The binder covers a surface of a Drexlerviridae phage tail fiber protein made of a helix, several strands and a loop. It is a nanobody, numbered sequentially along its chain. All structures and binding outcomes here are computed, not measured.

Target: MRKLTRDEERFKSCLKKSKSKTIHLSTNGSQLFWYFKDVDQTGWHPETITDLIRDDLIQIRLMVGGGAGVAYYQGITWSK

Starting nanobody: EVQLVESGGGQVETGGSLRLSCQASGSLSSFFLIAWFRQRPGKEREFVATIFISGDSTTYGSSVKGRFTISRDNAKSTVYLQMNSLKPEDTAVYYCYALSRYAYSWGQGTQVTVSS

The two are predicted to dock like this:
Amino acid sequence: MRKLTRDEERFKSCLKKSKSKTIHLSTNGSQLFWYFKDVDQTGWHPETITDLIRDDLIQIRLMVGGGAGVAYYQGITWSK
Amino acid sequence: EVQLVESGGGQVETGGSLRLSCQASGSLSSFFLIAWFRQRPGKEREFVATIFISGDSTTYGSSVKGRFTISRDNAKSTVYLQMNSLKPEDTAVYYCYALSRYAYSWGQGTQVTVSS
Repeated sequence: MRKLTRDEERFKSCLKKSKSKTIHLSTNGSQLFWYFKDVDQTGWHPETITDLIRDDLIQIRLMVGGGAGVAYYQGITWSK
Repeated sequence: EVQLVESGGGQVETGGSLRLSCQASGSLSSFFLIAWFRQRPGKEREFVATIFISGDSTTYGSSVKGRFTISRDNAKSTVYLQMNSLKPEDTAVYYCYALSRYAYSWGQGTQVTVSS
């Protein structure tokens, strides 16, 4: 497996803390980012999450998008 | 690899309107979302608007809400940004951005200049 960036290490740590294993997309004013509702931490740029998926570092059971501006990735697990 | 090509930029006076286009090299249905970002002189790139492809819902940055409208035409594989009531502060390079599960792509950018 490749070396993780600082933001990817932070995501791994927050994923361990999260009970929901779910991230939500926020369009908060001037930024587009993913975040855990149940972990009080700064979110992640979309590219960070996409890179983790592309490199098989995380798996996502369900991707939901579109309805009323609501998008979330659910059932996130870190690869073995 | 998806290619994104922006067009429609130019010069316009304060209070004017422009429509930007972003044409994708493949079907829009392959994306999770398409968004517009902009980079104002001396500033970092900032979010402007997004359209979620599955649900056709939209969201906007606070500085453009009520003035800008994002939309799409699936037959032309194109996403639009209608910019109304333009202000000098809207002067920037506008970038199209596409996000899918496994990839992301940026367009080349198109310049919008709003004169006083």

Each variant is compared with its parent, the best design so far. Edited residues belong to the binder, and the residues they touch belong to the target.

## Variant 1

Do F52N and R101W improve binding? In CDR2, Phe52 packs against Leu25, Gly66 and Ala71. In CDR3, Arg101 touches Met63 and hydrogen-bonds to the Ile60 backbone.

Prediction: No, binding stays about the same. Asn52 keeps only Gly66, while Trp101 covers Met63, Val64, Gly65 and Tyr73, perhaps compensating.

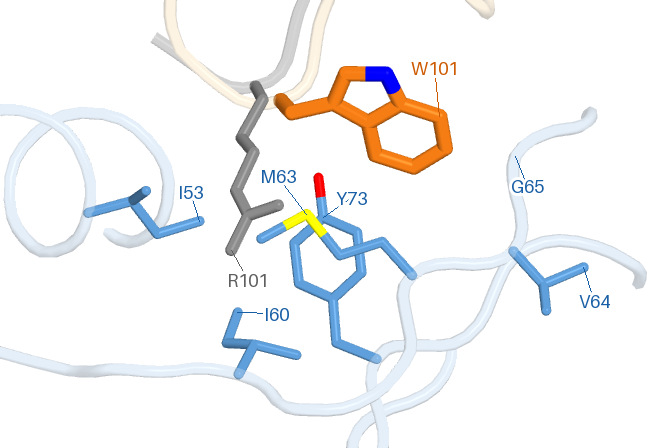
R101W near target Met63 and Tyr73, with the old side chain gray, the new orange and target residues blue. Each close-up shows one of several predicted models, with close polar atoms joined by dashes; some don't hold up in repeat predictions, and the text doesn't count them.

## Variant 2

What do S100Q and R101M do to the complex's strength? Ser100 grazes target Thr50; Arg101 contacts Ile60 and Met63.

Prediction: Nothing notable. Gln100 remains peripheral. Met101 meets Ile53, Ile60 and Met63, so nonpolar packing may replace arginine's hydrogen bond.

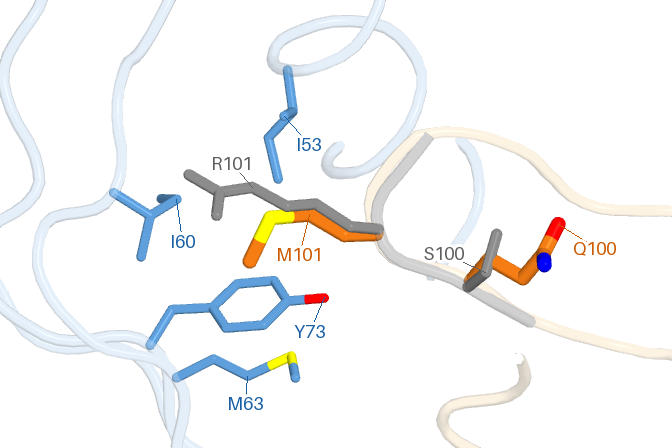
R101M and S100Q with target Ile53, Ile60 and Met63.

## Variant 3

Would G55Y and Y104Q change binding? Gly55 in CDR2 skims Gly65 through Gly67. Tyr104 in CDR3 lies against the helix at Glu47, Thr50 and Asp51, hydrogen-bonding to Asp51.

Prediction: Yes, it becomes far weaker, with no reliable placement. Losing the ring at 104 or crowding position 55 could be responsible.

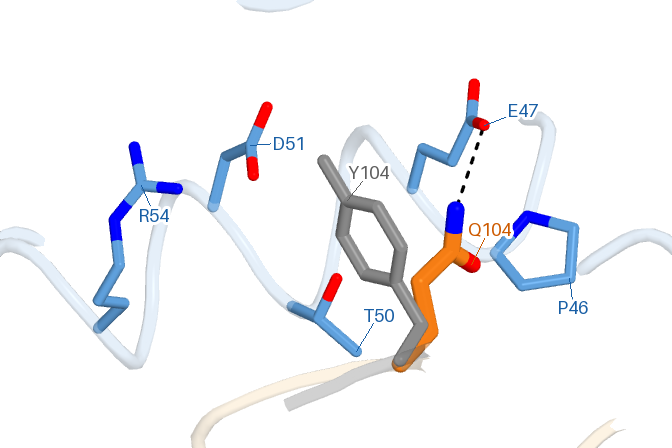
Y104Q with target Glu47, Thr50 and Asp51.

## Variant 4

Do T59N and S100V favor or disfavor complex formation? Thr59 in CDR2 touches and hydrogen-bonds to Thr27; Ser100 grazes target Thr50.

Prediction: Disfavored. Asn59 bonds to the Ala68 backbone instead, and Val100 finds no lasting partner. Branched valine may fit this position poorly.

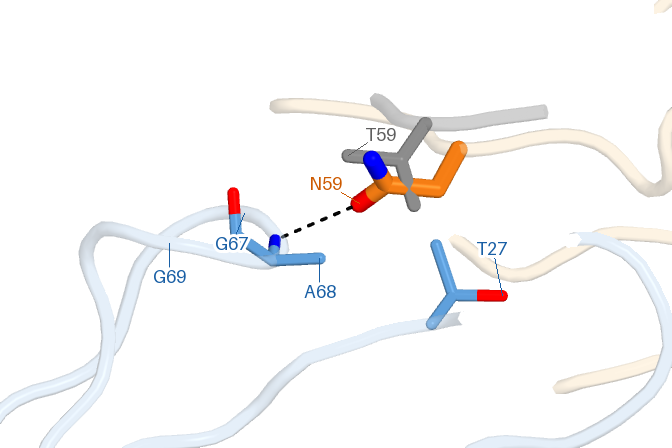
T59N with target Thr27 and Ala68.

## Variant 5

Do T50E, F52H, G55S and Y102F together enhance affinity, reduce it or neither? Binder Thr50 has no lasting contact, Phe52 and Gly55 face the glycine-rich strand, and Tyr102 touches Ile53.

Prediction: Strongly affinity-reducing. No dependable arrangement emerges, so contacts cannot identify a cause.

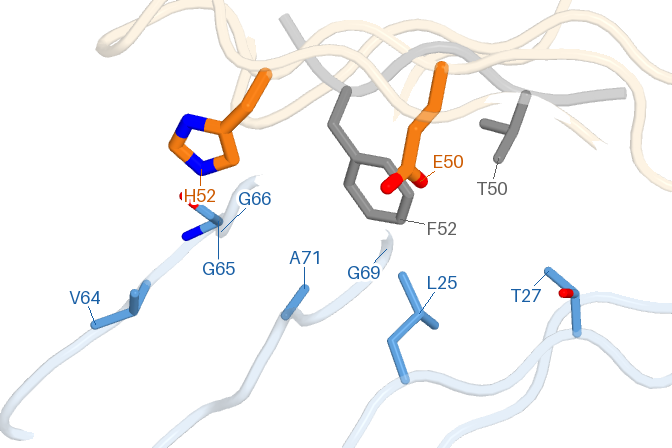
F52H and T50E with target Leu25, Gly66 and Ala71.

## Variant 6

Do S54E and S100G weaken binding? Ser54 in CDR2 brushes Gly65, and Ser100 brushes target Thr50.

Prediction: No, they strengthen it, and this becomes the parent. Glu54 has no steady partner, but the Gly100 backbone hydrogen-bonds to target Thr50. Removing the side chain may let CDR3 approach the helix, outweighing some packing lost by binder Phe32 and Arg101.

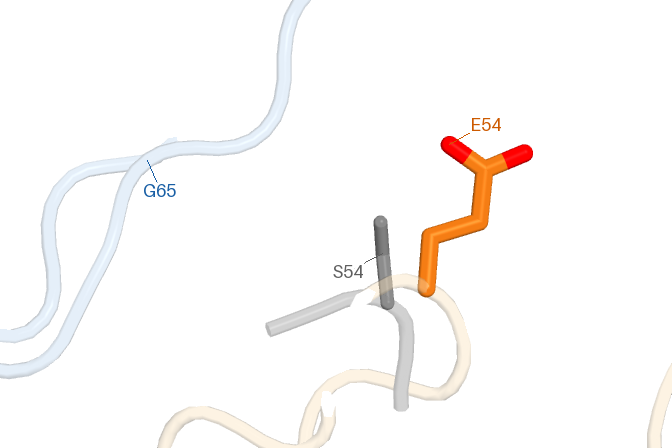
S54E beside target Gly65.

## Variant 7

Do R101D and Y104H improve binding? Arg101 now contacts Ile53 and Ile60, while Tyr104 grips the helix.

Prediction: No, it is far worse. The binder shifts: Asp101 bonds to the Gly65 backbone, His104 touches Thr50 and Ile53, and the bonds to Asp51, Glu47 and Thr50 disappear. Histidine probably cannot match tyrosine's reach, and aspartate may suit the nonpolar patch poorly.

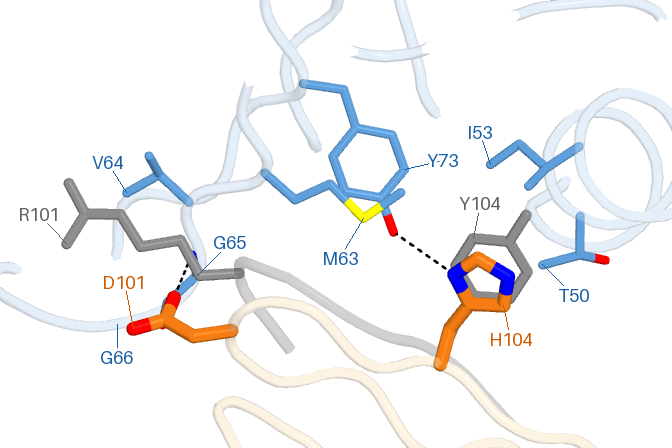
Y104H and R101D with target Thr50, Ile53 and Gly65, the old binder overlaid on the new pose.

## Variant 8

What do S57T and R101L do to the complex's strength? Ser57 in CDR2 rests on Gly66; Arg101 contacts Ile53 and Ile60.

Prediction: They strengthen it, giving a new parent. Thr57 bonds to the Gly66 backbone and touches Gly69, and binder Thr59 adds a bond to the Thr27 backbone. Leu101 packs against Ile53 and Tyr73, plausibly matching their hydrophobic character.

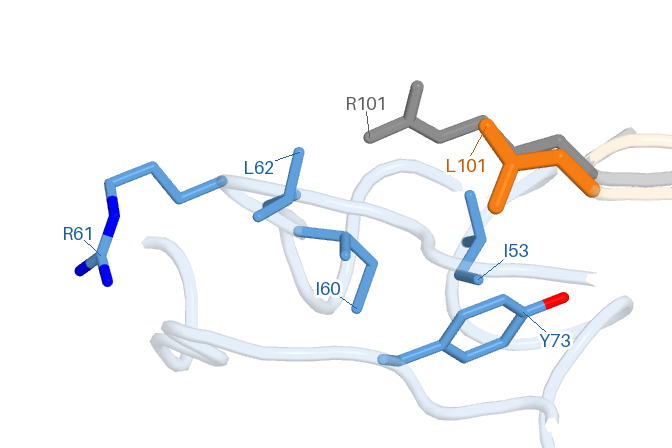
R101L with target Ile53, Ile60 and Tyr73.

## Variant 9

Would T57S and L99I change binding? Thr57 contacts Gly66 and Gly69; Leu99 in CDR3 rests on Pro46.

Prediction: Yes, it weakens. Ser57 bonds to the Ala68 and Gly69 backbones, and Ile99 keeps Pro46. Binder Tyr97 loses target Leu32 and binder Thr59 loses its added bond, suggesting subtly altered seating.

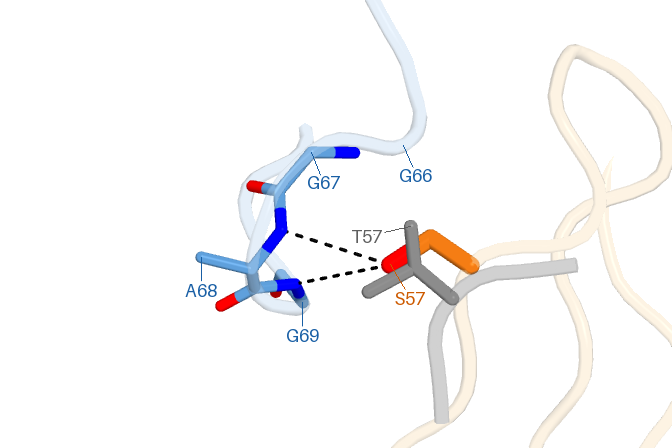
T57S with target Gly66 through Gly69.

## Variant 10

Do F52L and Y102F favor or disfavor complex formation? Phe52 covers Thr27, Gly66, Gly69 and Ala71; Tyr102 touches Ile53.

Prediction: Disfavored. Phe102 keeps Ile53, but Leu52 moves to Gly65 and Val70, and binder Thr59 loses its hydrogen bonds. A flat ring may lie better on the exposed glycine backbone.

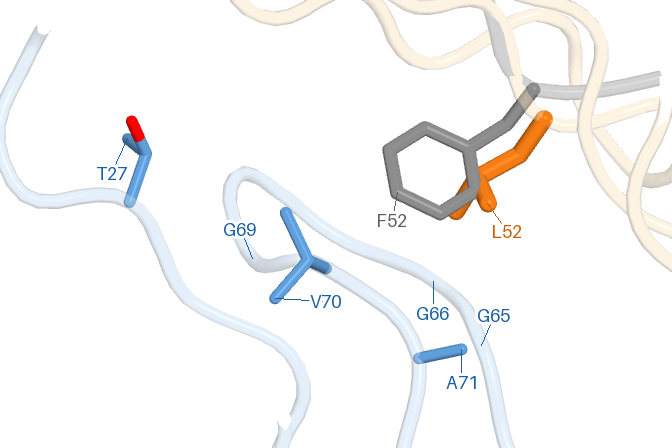
F52L with target Gly65, Gly66 and Val70.

## Variant 11

Do F52T and Y104L enhance affinity, reduce it or neither? The two rings cover the strands and the helix, respectively.

Prediction: Strongly affinity-reducing. Thr52 makes no lasting contact. Leu104 touches Glu47 and Thr50 but has no hydroxyl for Asp51. Both losses probably contribute.

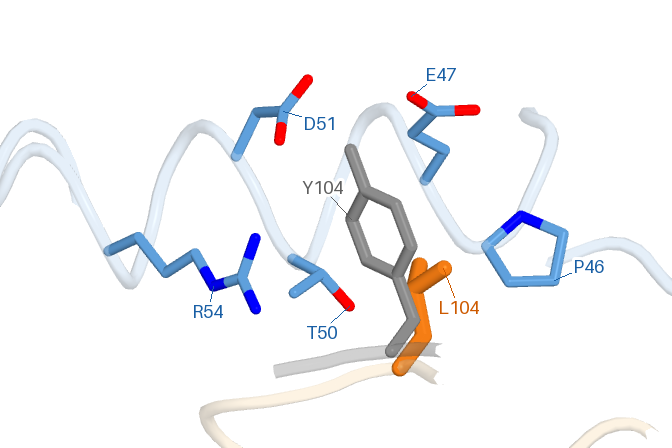
Y104L with target Glu47, Thr50 and Asp51.

## Variant 12

Do G100L and Y104K weaken binding? Gly100 bonds to target Thr50, and Tyr104 to Asp51.

Prediction: Yes, greatly, leaving no credible pose. Lysine might seem suited to the acidic helix, but it lacks the ring, and leucine may crowd the backbone's approach.

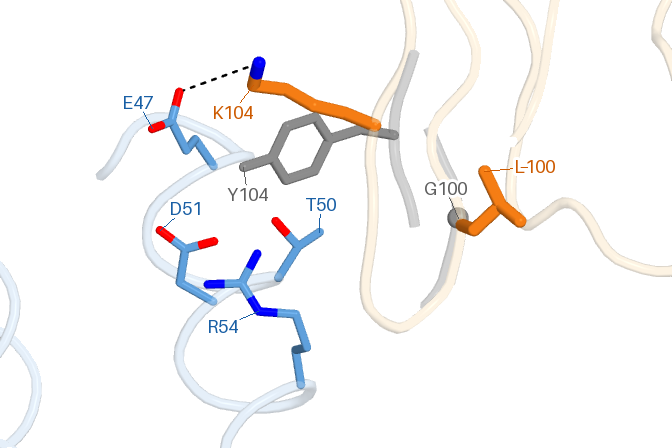
Y104K and G100L with target Glu47, Thr50 and Asp51.

## Variant 13

Do F52R, T57L, T59S and G100E improve binding? Phe52 and Thr57 contact Gly66 and Gly69, Thr59 bonds to Thr27, and Gly100 to target Thr50.

Prediction: No, it is far worse. Arg52 bonds to the Gly65 backbone and Leu57 touches Val70, but Ser59 and Glu100 only graze the target. Hydrogen bonds lost from both CDRs may explain the drop.

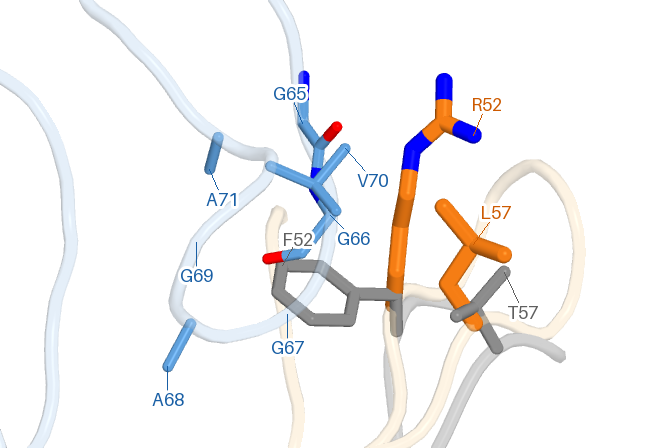
F52R and T57L with target Gly65, Gly66 and Val70.

## Variant 14

What do F32L and L101R do to the complex's strength? Phe32 in CDR1 packs against Trp34, Met63 and Tyr73; Leu101 against Ile53 and Tyr73.

Prediction: They weaken it. Binder Leu32 touches Trp34 and Ala71, while Arg101 contacts Ile53 and Met63 and regains its Ile60 bond. Neither covers Tyr73, which may be the cost.

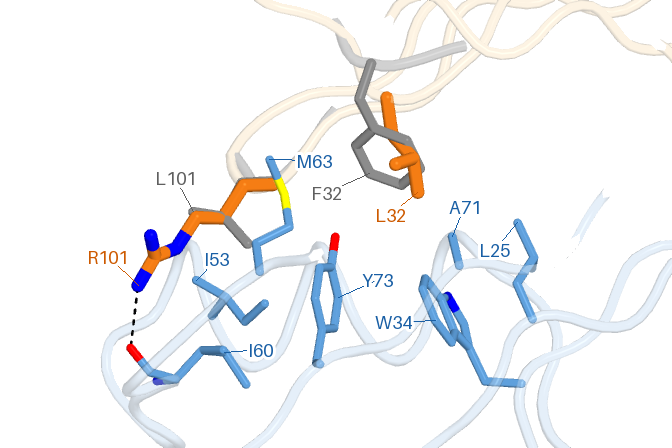
F32L and L101R with target Trp34, Ile60 and Tyr73.

## Variant 15

Would E54R, T57V, G100W and A103G change binding? Glu54 skims Gly65 and Gly66, Thr57 bonds to Gly66, Gly100 bonds to target Thr50, and Ala103 brushes it.

Prediction: Yes, it becomes far weaker. Val57 touches Gly66 but has no hydroxyl, and the other three barely reach the target. Losing the bonds from 57 and 100 probably matters.

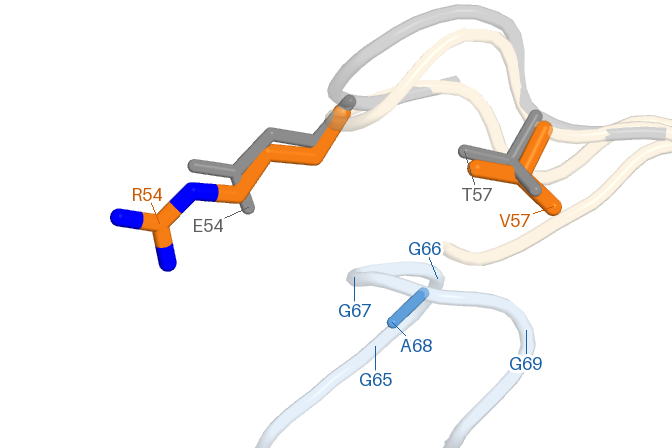
T57V and E54R with target Gly65 through Gly69.

## Variant 16

Do F31Y, F32L, T57S and T59L favor or disfavor complex formation? Phe31 has no steady partner, and Phe32 covers Trp34, Met63 and Tyr73. Thr57 bonds to Gly66, and Thr59 to Thr27.

Prediction: Favored, and all four carry forward. Tyr31 grazes Met63; binder Leu32 packs against Trp34, Met63, Gly65 and Ala71. Ser57 keeps the Gly66 bond, Leu59 brushes target Leu32, and binder Arg45 gains a backbone bond with Gln31. F32L and T57S also appear in weaker variants, so their effects may depend on the accompanying edits.

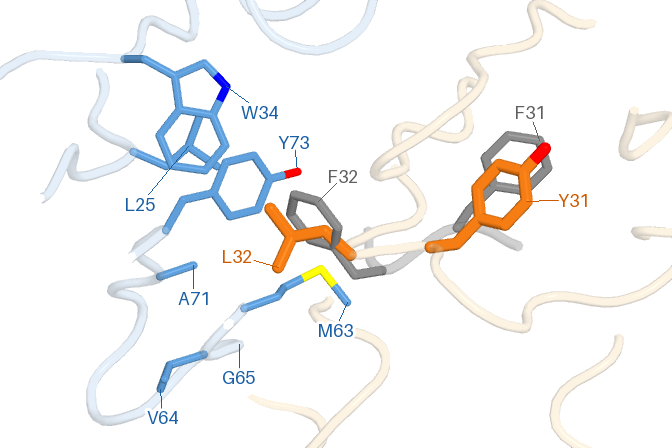
F32L and F31Y with target Trp34, Met63, Gly65 and Ala71.

## The resulting design

Variant 16 is the overall best, predicted to bind far better than the start. It carries F31Y, F32L, S54E, T59L, S100G and R101L.

Final nanobody: EVQLVESGGGQVETGGSLRLSCQASGSLSSYLLIAWFRQRPGKEREFVATIFIEGDSTLYGSSVKGRFTISRDNAKSTVYLQMNSLKPEDTAVYYCYALGLYAYSWGQGTQVTVSS

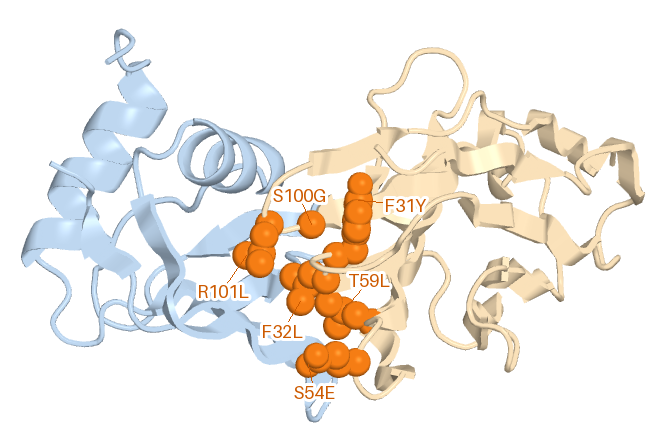
The final complex, target pale blue and binder pale orange, with side chains changed from the start as orange spheres.

What does this target want? No edit is tested alone, so the advice is inferred. Along the helix, the predictions favor binder Tyr104 bonding to target Asp51 and side-chain-free Gly100 bonding to target Thr50, supported by binder Tyr97, Leu99 and Tyr102. Over the strands, they favor hydrophobic binder residues at 32 and 101, a flat phenylalanine at 52, and serine or threonine at 57 for the glycine-rich backbone. Framework Phe37, Arg45 and Phe47 hold the target's Ser30 to Leu32 stretch, while the hydrogen bonds from binder position 59 appear dispensable.

The predictions argue against replacing Tyr104, putting bulk back at 100, placing an acid at 101, removing the hydroxyl at 57, or giving up Phe52 without compensating contacts.